Client: A lone methionine sits on a loop at this site on the target, a PIN domain-containing protein from Lentisphaerota.

Target sequence: MKLLVGTDILIDVALDRMPFSNDASLLLDKLEMRQADGFIAWHSLSNLYYICSSSVHDRKLKGYIKELLLFLSVSETTTKDAIHALDLNVGDFEDAMQISAAISCKADYMVTRNIRDFKHSPVPAYLPGEMIGIIDRNL

Starting minibinder: MIMRQNLALKAWNLLKRIKAGEELSPEEMENYEKMKPYLEEVMKVVGLSEEDVVGMSTEEFKEVLDEYAEIMKERAKQ

Here is the predicted structure of the unmutated complex.
């Protein structure tokens, strides 16, 4: 089972954004345990760093990213995937890029807190708590 | 390993509040129950009781988490 982890989930954990960081951390632990194959979009690393850099020191933030990359794979995307994202009928282009990344790695699901923006995604999106339930049923 | 240590630390902070007589919200209590197994694993591996860890400072408990991580790294090499 392949899962694309939304940028917001990574930020929730990095900044410990309560109450959202609890289920996000539980989900990331399950991916670290290899209970599903976790993926991220390449651009999500950039957004994660810039959003968190005012609150988290450079070395700590890079250390977090290194730990994520021990068990999360970057979805391989090229020019064609960026063009595909432009063609998606999604209000937020950053979200469209995540959807295109999910399609590129053949993700079965996406996980995000903002499921409204992903309502019409061809890859189904779930909340972290819902995704934990799906992972547990497939064990 | 960073995720498990963070979850154990969160559970430990909630446990200290419970033992201090604070009434947690239903949401906080639900989160405690989800994270409690991570704290219990740390205590089991290091050989400490609930009473031992509740009396610790945050600095002391972080040292316990470091000890847990070293033990688990050593076990993983086998």
């Amino acid at each position: 089972m392949k899962l694309l982890v939304g940028t917001d989930i990574l930020i929730d954990v990095a900044l410990d954004r309560m109450p959202f960081s609890n289920d996000a951390s539980l989900l990331l632990d399950k991916l670290e345990m290899r209970q599903a194959d976790g993926f991220i979009a390449w651009h999500s690393l950039s957004n994660l760093y810039y959003i968190c850099s005012s609150s988290v020191h450079d070395r700590k933030l890079k250390g977090y990213i290194k730990e994520l990359l021990l068990f999360l794979s970057v979805s391989e995307t090229t020019t064609k995937d960026a063009i595909h994202a432009l063609d998606l009928n999604v209000g937020d282009f950053e979200d469209a890029m995540q959807i295109s990344a999910a399609i590129s790695c053949k993700a079965d699901y996406m996980v995000t807190r903002n499921i409204r923006d992903f309502k019409h995604s061809p890859v189904p999106a779930y909340l972290p708590g819902e995704m934990i339930g799906i992972i547990d049923r497939n064990l | 390993m960073i995720m498990r240590q963070n979850l154990a630390l969160k559970a430990w902070n909630l446990l200290k509040r419970i033992k201090a007589g604070e009434e947690l919200s239903p949401e906080e209590m639900e989160n405690y129950e989800k994270m409690k197994p991570y704290l219990e694993e740390v205590m089991k591996v290091v050989g400490l009781s609930e009473e031992d860890v509740v009396g610790m400072s945050t600095e002391e408990f972080k040292e316990v988490l470091d000890e847990y991580a070293e033990i688990m790294k050593e076990r993983a090499k086998q």

Consultant: All structures and binding effects here are computed predictions, not measurements. Each mutant is compared with the baseline, the best design so far.

Client: True or false: p.Arg4Tyr, p.Leu7Arg, p.Glu27Asp and p.Tyr38Ser together boost the binder's affinity.

Consultant: False; predicted affinity goes down. Neither design docks convincingly, so contacts cannot say why.

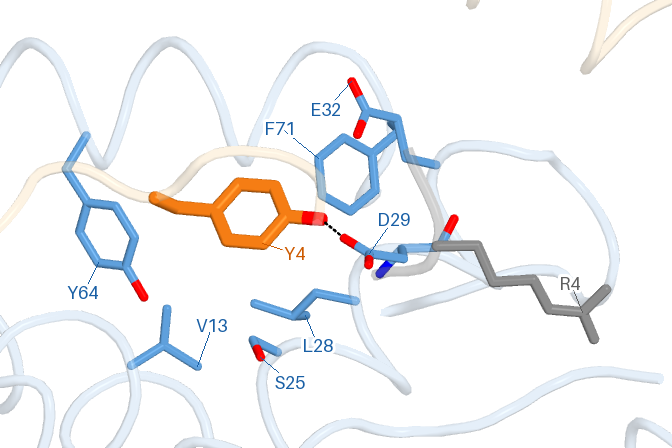
The p.Arg4Tyr edit, old binder overlaid on the new pose, with the old side chain gray, the new orange, and target residues including Asp29 and Glu32 blue. Each close-up shows one of several predicted models, with close polar atoms joined by dashes; the text goes by what most predictions agree on, which may be fewer bonds.

Client: Evaluate p.Ile2Met, p.Arg4Leu and p.Glu27Arg together: better, worse or equivalent?

Consultant: A worse binder, as modelled. Again there is no reliable pose to interpret.

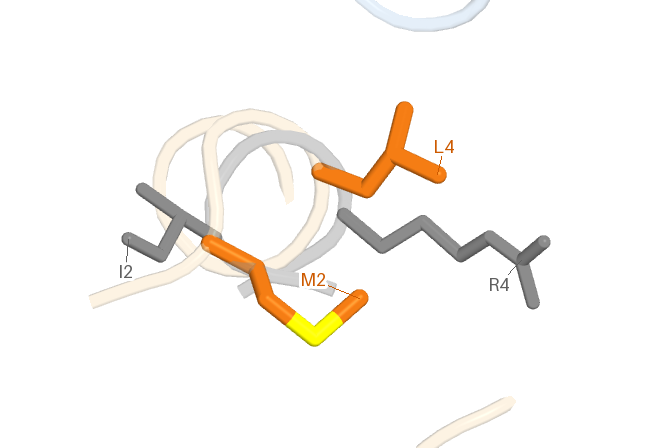
The p.Ile2Met and p.Arg4Leu edits, overlaid, with no target residue nearby.

Client: Does the p.Met3His mutant retain less affinity than the baseline?

Consultant: No, it is predicted to hold more, and becomes the baseline. The binder now docks: His3, on its first helix, rests against target Ser25, Leu28, Asp29 and Phe71 and hydrogen-bonds to Glu32. A ring with polar nitrogens plausibly suits this partly greasy, partly acidic patch.

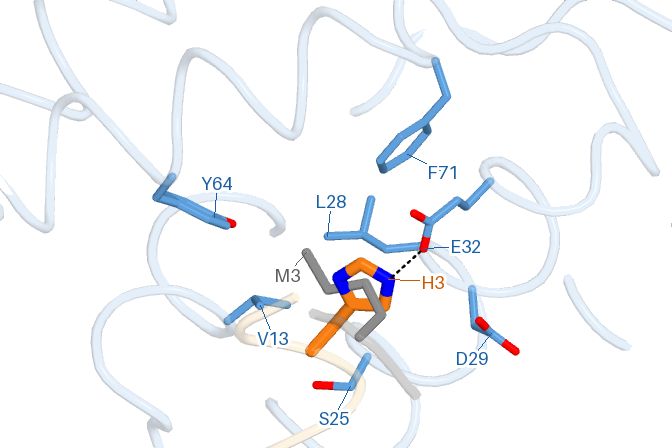
The p.Met3His edit near target Leu28, Glu32 and Phe71.

Client: Does p.Asn6Ser with p.Lys10Ile help or hurt?

Consultant: It hurts predicted binding badly, and the pose becomes uncertain. Binder Asn6 otherwise hydrogen-bonds to target Val13's backbone, while binder Lys10 pairs with target Asp16 and touches Met18. Serine is shorter and isoleucine uncharged; either could be responsible.

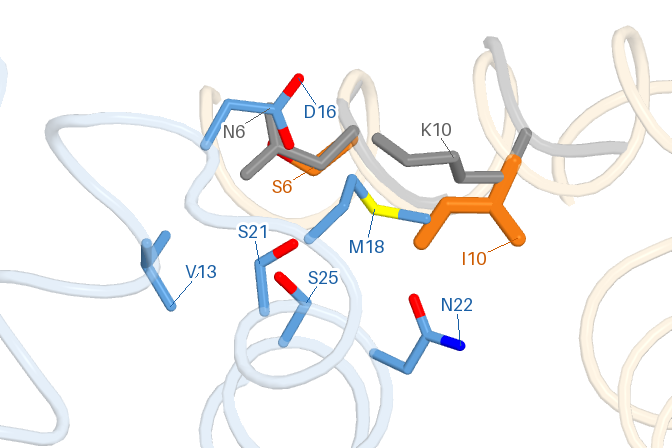
The p.Asn6Ser and p.Lys10Ile edits near target Val13, Asp16 and Met18.

Client: Which binds more tightly, p.Leu7Glu or the baseline?

Consultant: The baseline, by a wide computed margin. Binder Leu7 lies against target Ser25 and Leu26, whereas the mutant finds no dependable placement. Burying a charge there is probably costly.

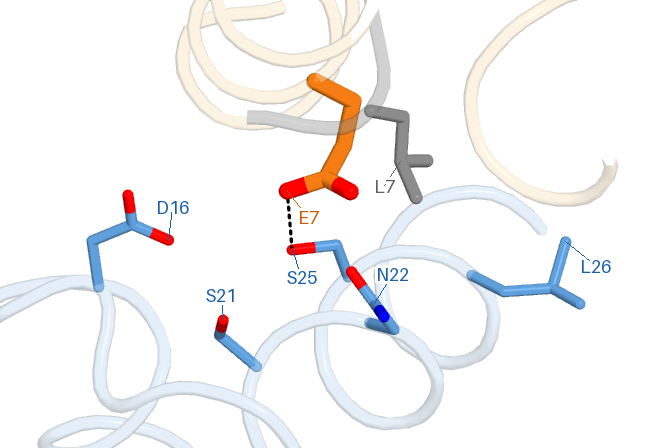
The p.Leu7Glu edit near target Ser25 and Leu26.

Client: True or false: p.His3Glu boosts affinity.

Consultant: False; predicted affinity falls sharply, and docking is unresolved. Glutamate gives up the ring's packing and is likely repelled by target Asp29 and Glu32.

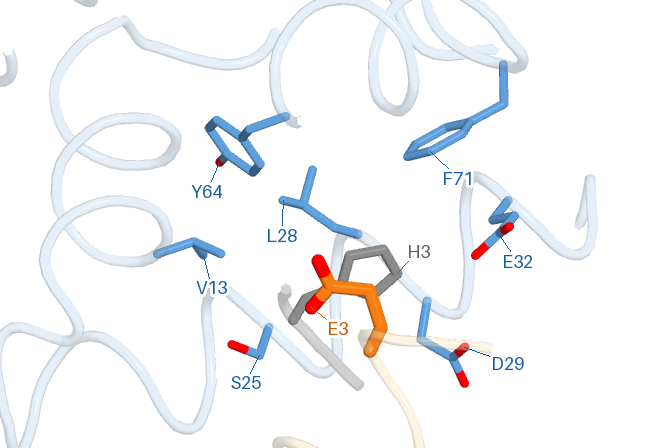
The p.His3Glu edit near target Asp29 and Glu32.

Client: Evaluate p.Ile2Tyr, p.Leu7Ala and p.Lys73Asn together: better, worse or equivalent?

Consultant: Far worse in prediction, with no settled pose. In the baseline, Ile2 contacts target Val13 and Tyr64, and binder Lys73 only grazes target Glu67. Tyrosine may crowd its spot, or alanine may fall short of target Leu26; the effects are inseparable.

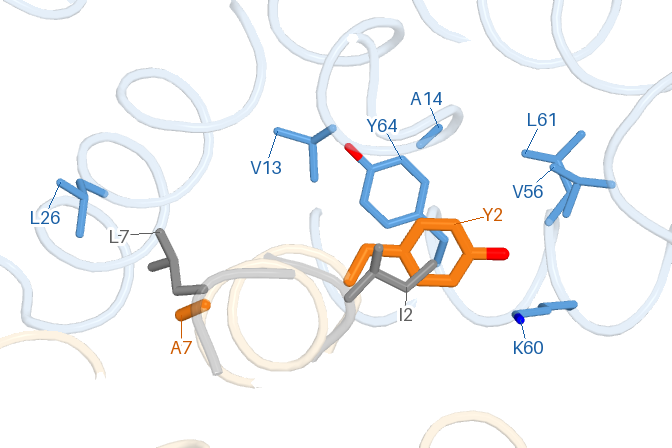
The p.Ile2Tyr and p.Leu7Ala edits near target Val13, Leu26 and Tyr64.

Client: Does p.Arg4Ala retain less affinity?

Consultant: Yes, far less is predicted. Binder Arg4 forms salt bridges with target Asp29 and Glu32. Alanine cannot, which probably explains why this mutant has no clear placement.

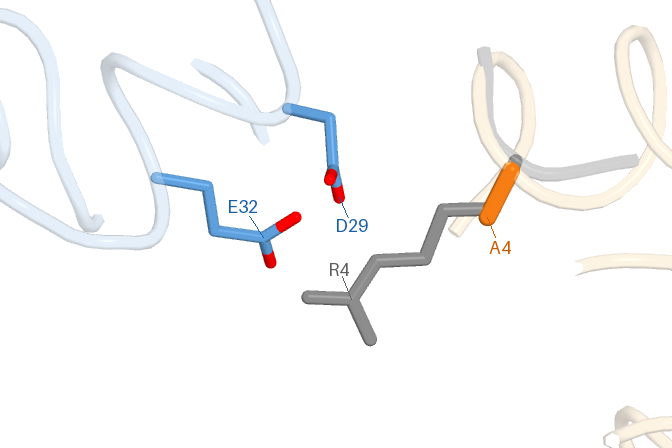
The p.Arg4Ala edit near target Asp29 and Glu32.

Client: Do p.Met1His, p.His3Asn and p.Arg4Lys together help or hurt?

Consultant: They hurt modelled binding greatly, leaving the pose in doubt. Binder Met1 bonds to target Glu67 through its backbone, which histidine also has. Losing the His3 ring or Arg4's forked tip seems likelier to matter, though neither is isolated here.

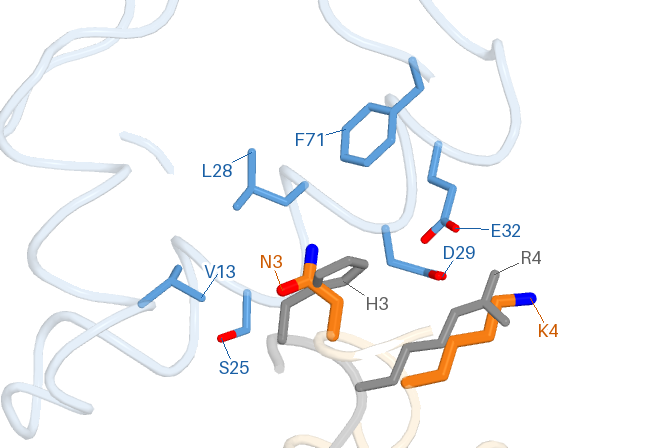
The p.His3Asn and p.Arg4Lys edits near target Asp29, Glu32 and Phe71.

Client: Compare p.Lys10His plus p.Met35Phe with the baseline: which binds more tightly?

Consultant: The mutant, by a large predicted margin, so both edits stay. Binder His10 trades lysine's salt bridge for hydrogen bonds to target Asp16 and Asn22, nestling against Met18 and Ser21. On the binder's second helix, Phe35 presses on target Asn22, which methionine only brushes. Binder Asn6 also gains hydrogen bonds to target Ser21 and Ser25. The fit looks snugger, but the credit belongs to the pair.

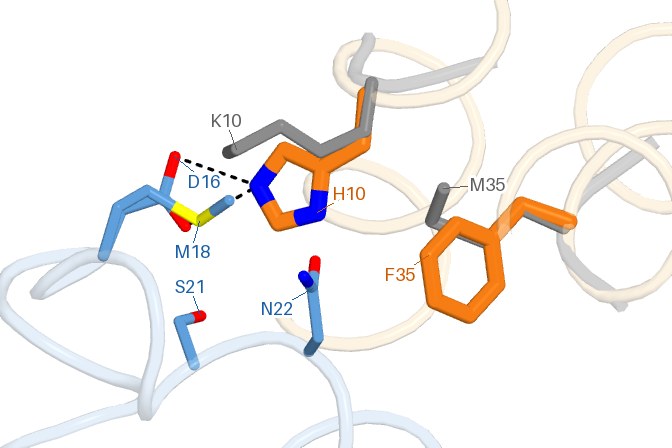
The p.Lys10His and p.Met35Phe edits near target Asp16, Met18, Ser21 and Asn22.

Client: True or false: p.His3Asp with p.Asn31Asp boosts affinity.

Consultant: False; expected affinity drops steeply, and no trustworthy pose remains. Binder Asn31 hardly reaches target Asn22, so the likelier cause is another acid replacing histidine beside target Asp29 and Glu32.

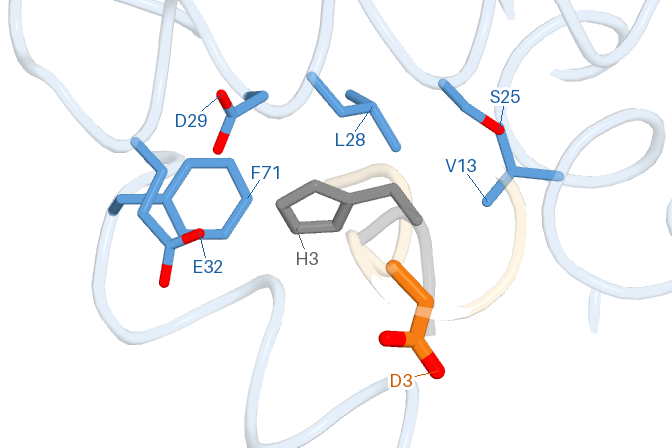
The p.His3Asp edit, laid onto the earlier pose, near target Asp29 and Glu32.

Client: Evaluate p.Leu7Val, p.Lys34Glu and p.Tyr38Leu together: better, worse or equivalent?

Consultant: Much worse, as computed, with docking uncertain. Binder Lys34 pairs with target Asp23, which glutamate would presumably repel. Binder Leu7 and Tyr38 cover target Leu26, and the tyrosine hydrogen-bonds to target Asp29, so their smaller replacements could contribute too.

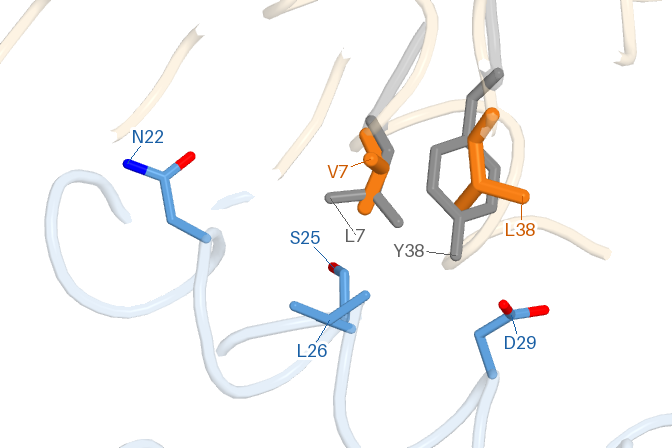
The p.Leu7Val and p.Tyr38Leu edits near target Ser25, Leu26 and Asp29.

Client: Does the mutant with p.Ile2Leu, p.Leu9Lys and p.Lys34Arg retain less affinity?

Consultant: No, it holds more in the model, and is the new baseline. Binder Lys9 forms a salt bridge with target Asp16, which leucine merely skims. Binder Leu2 reaches target Ala14 as well as Tyr64, and binder Arg34 preserves the bridge to target Asp23. Together these apparently outweigh binder Arg4 losing target Glu32.

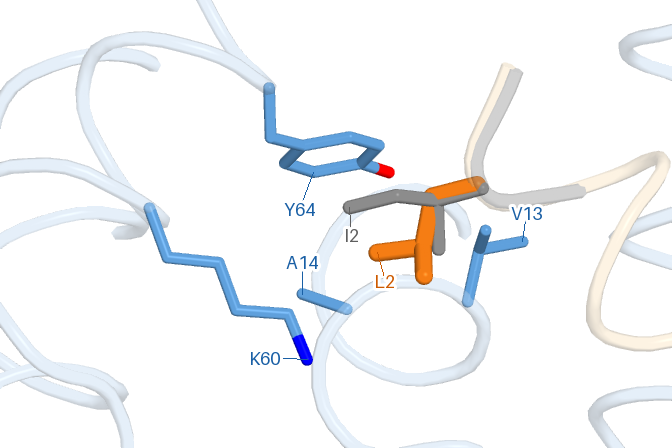
The p.Ile2Leu edit near target Ala14 and Tyr64.

Client: Does p.Arg4Met help or hurt?

Consultant: It hurts predicted binding. The salt bridge to target Asp29 disappears and methionine makes no lasting contact, suggesting that length cannot replace charge.

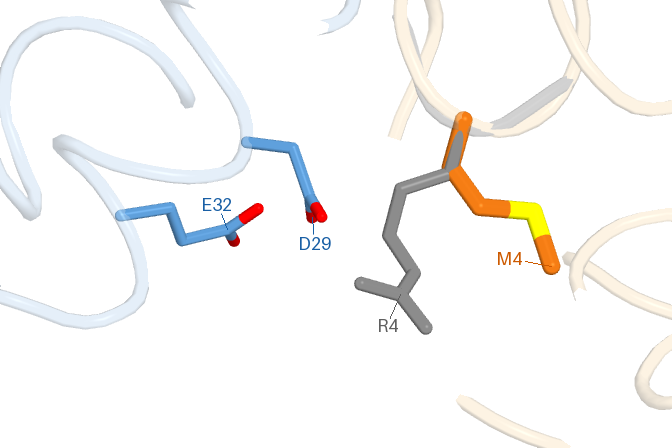
The p.Arg4Met edit near target Asp29 and Glu32.

Client: Which binds more tightly, the baseline or a mutant with p.Arg17Lys, p.Glu33Arg, p.Glu41Asp and p.Lys44Arg?

Consultant: The mutant is predicted to, and all four edits carry forward. None of these positions consistently touches the target before or after. Binder Arg34 gains contact with target Leu26, but direct contacts of the edits do not explain the result.

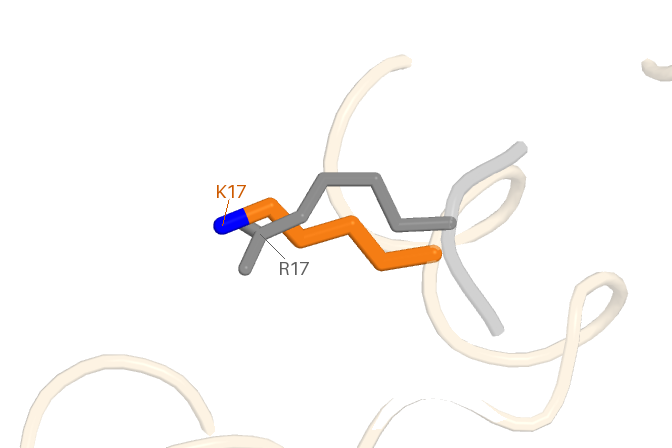
The p.Arg17Lys edit, with no target residue nearby.

Client: Evaluate p.Arg4Leu, p.Asn31Val, p.Phe35His and p.Tyr38Phe together: better, worse or equivalent?

Consultant: A worse binder, by prediction. Binder Leu4 and Phe38 still touch target Asp29, but without the salt bridge and hydrogen bond. Binder His35 lacks phenylalanine's contact with target Leu26. Although binder Val31 now leans on target Asn22, binder His10 stops packing there, and binder Asn6 loses its bond to target Ser21. No single edit can be blamed.

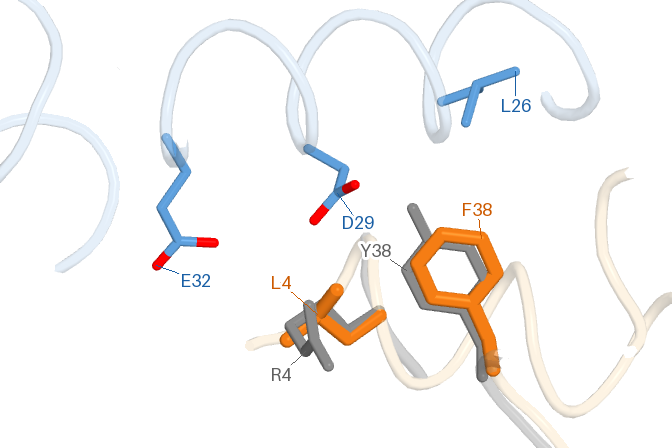
The p.Tyr38Phe and p.Arg4Leu edits near target Leu26, Asp29 and Glu32.

Client: Does p.Lys9Tyr retain less affinity?

Consultant: Yes, it is expected to retain less. Tyrosine scarcely meets target Asp16, so the salt bridge goes. Neighbouring binder His10 also loses target Ser21 and Asn22, suggesting that lysine helps seat this stretch of helix.

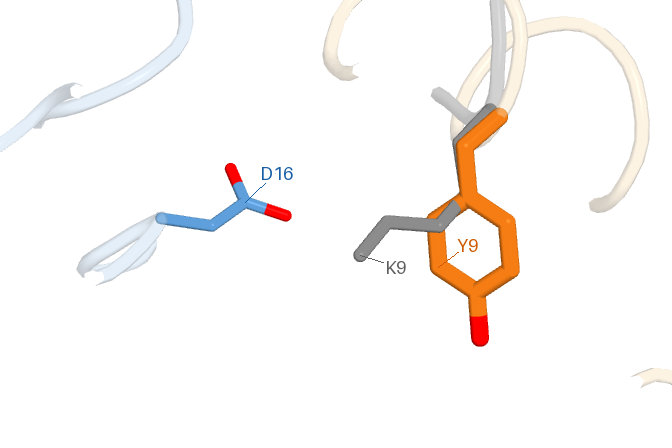
The p.Lys9Tyr edit near target Asp16.

Client: Does p.Ser25Thr in the binder help or hurt?

Consultant: Neither; predicted binding is about level, and the baseline stands. Neither side chain at this loop position steadily engages the target.

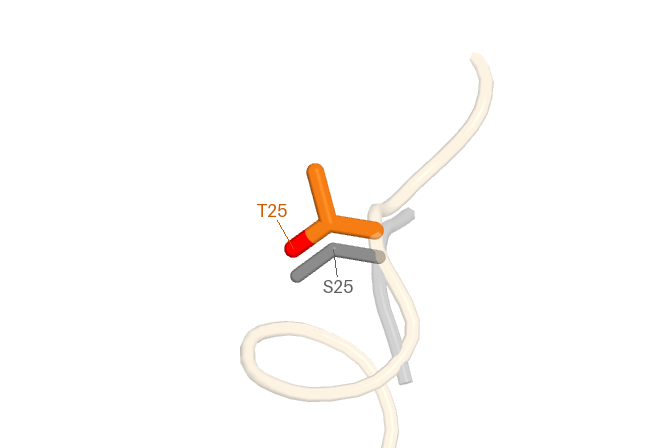
The binder's p.Ser25Thr edit, with no target residue nearby.

Client: Which design is best overall?

Consultant: The current baseline, which docks confidently and is predicted to bind far better than the start: MLHRQNLAKHAWNLLKKIKAGEELSPEEMENYRRFKPYLEDVMRVVGLSEEDVVGMSTEEFKEVLDEYAEIMKERAKQ

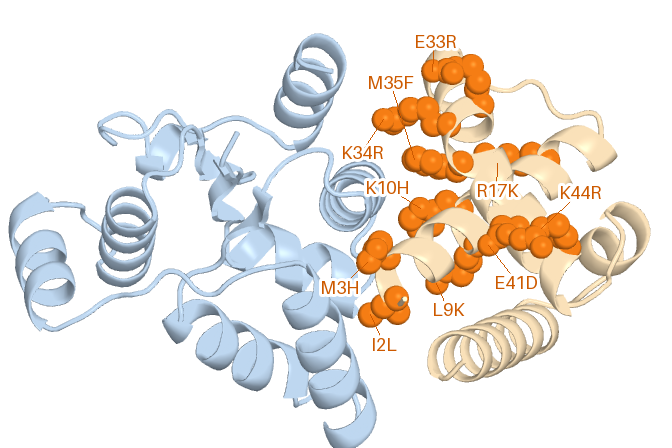
The final complex, target pale blue and binder pale orange, with side chains that differ from the start as orange spheres.

Client: What does this target want from a binder?

Consultant: The predictions favor a first helix that meets the target's acids with hydrogen bonds and positive charge. That means binder His3 between target Phe71 and Glu32, binder Arg4 at target Asp29, and binder Lys9 and His10 at target Asp16. Binder Asn6 adds an amide for the target's serines and backbone, while Leu2 and Leu7 supply medium-sized hydrophobic packing.

On the second helix, they favor a positive residue at 34 facing target Asp23, and aromatic rings at 35 and 38 around target Leu26, with tyrosine's hydroxyl available to target Asp29. They disfavor acids at binder positions 3 and 7, and removing the positive charge at 4 or 9.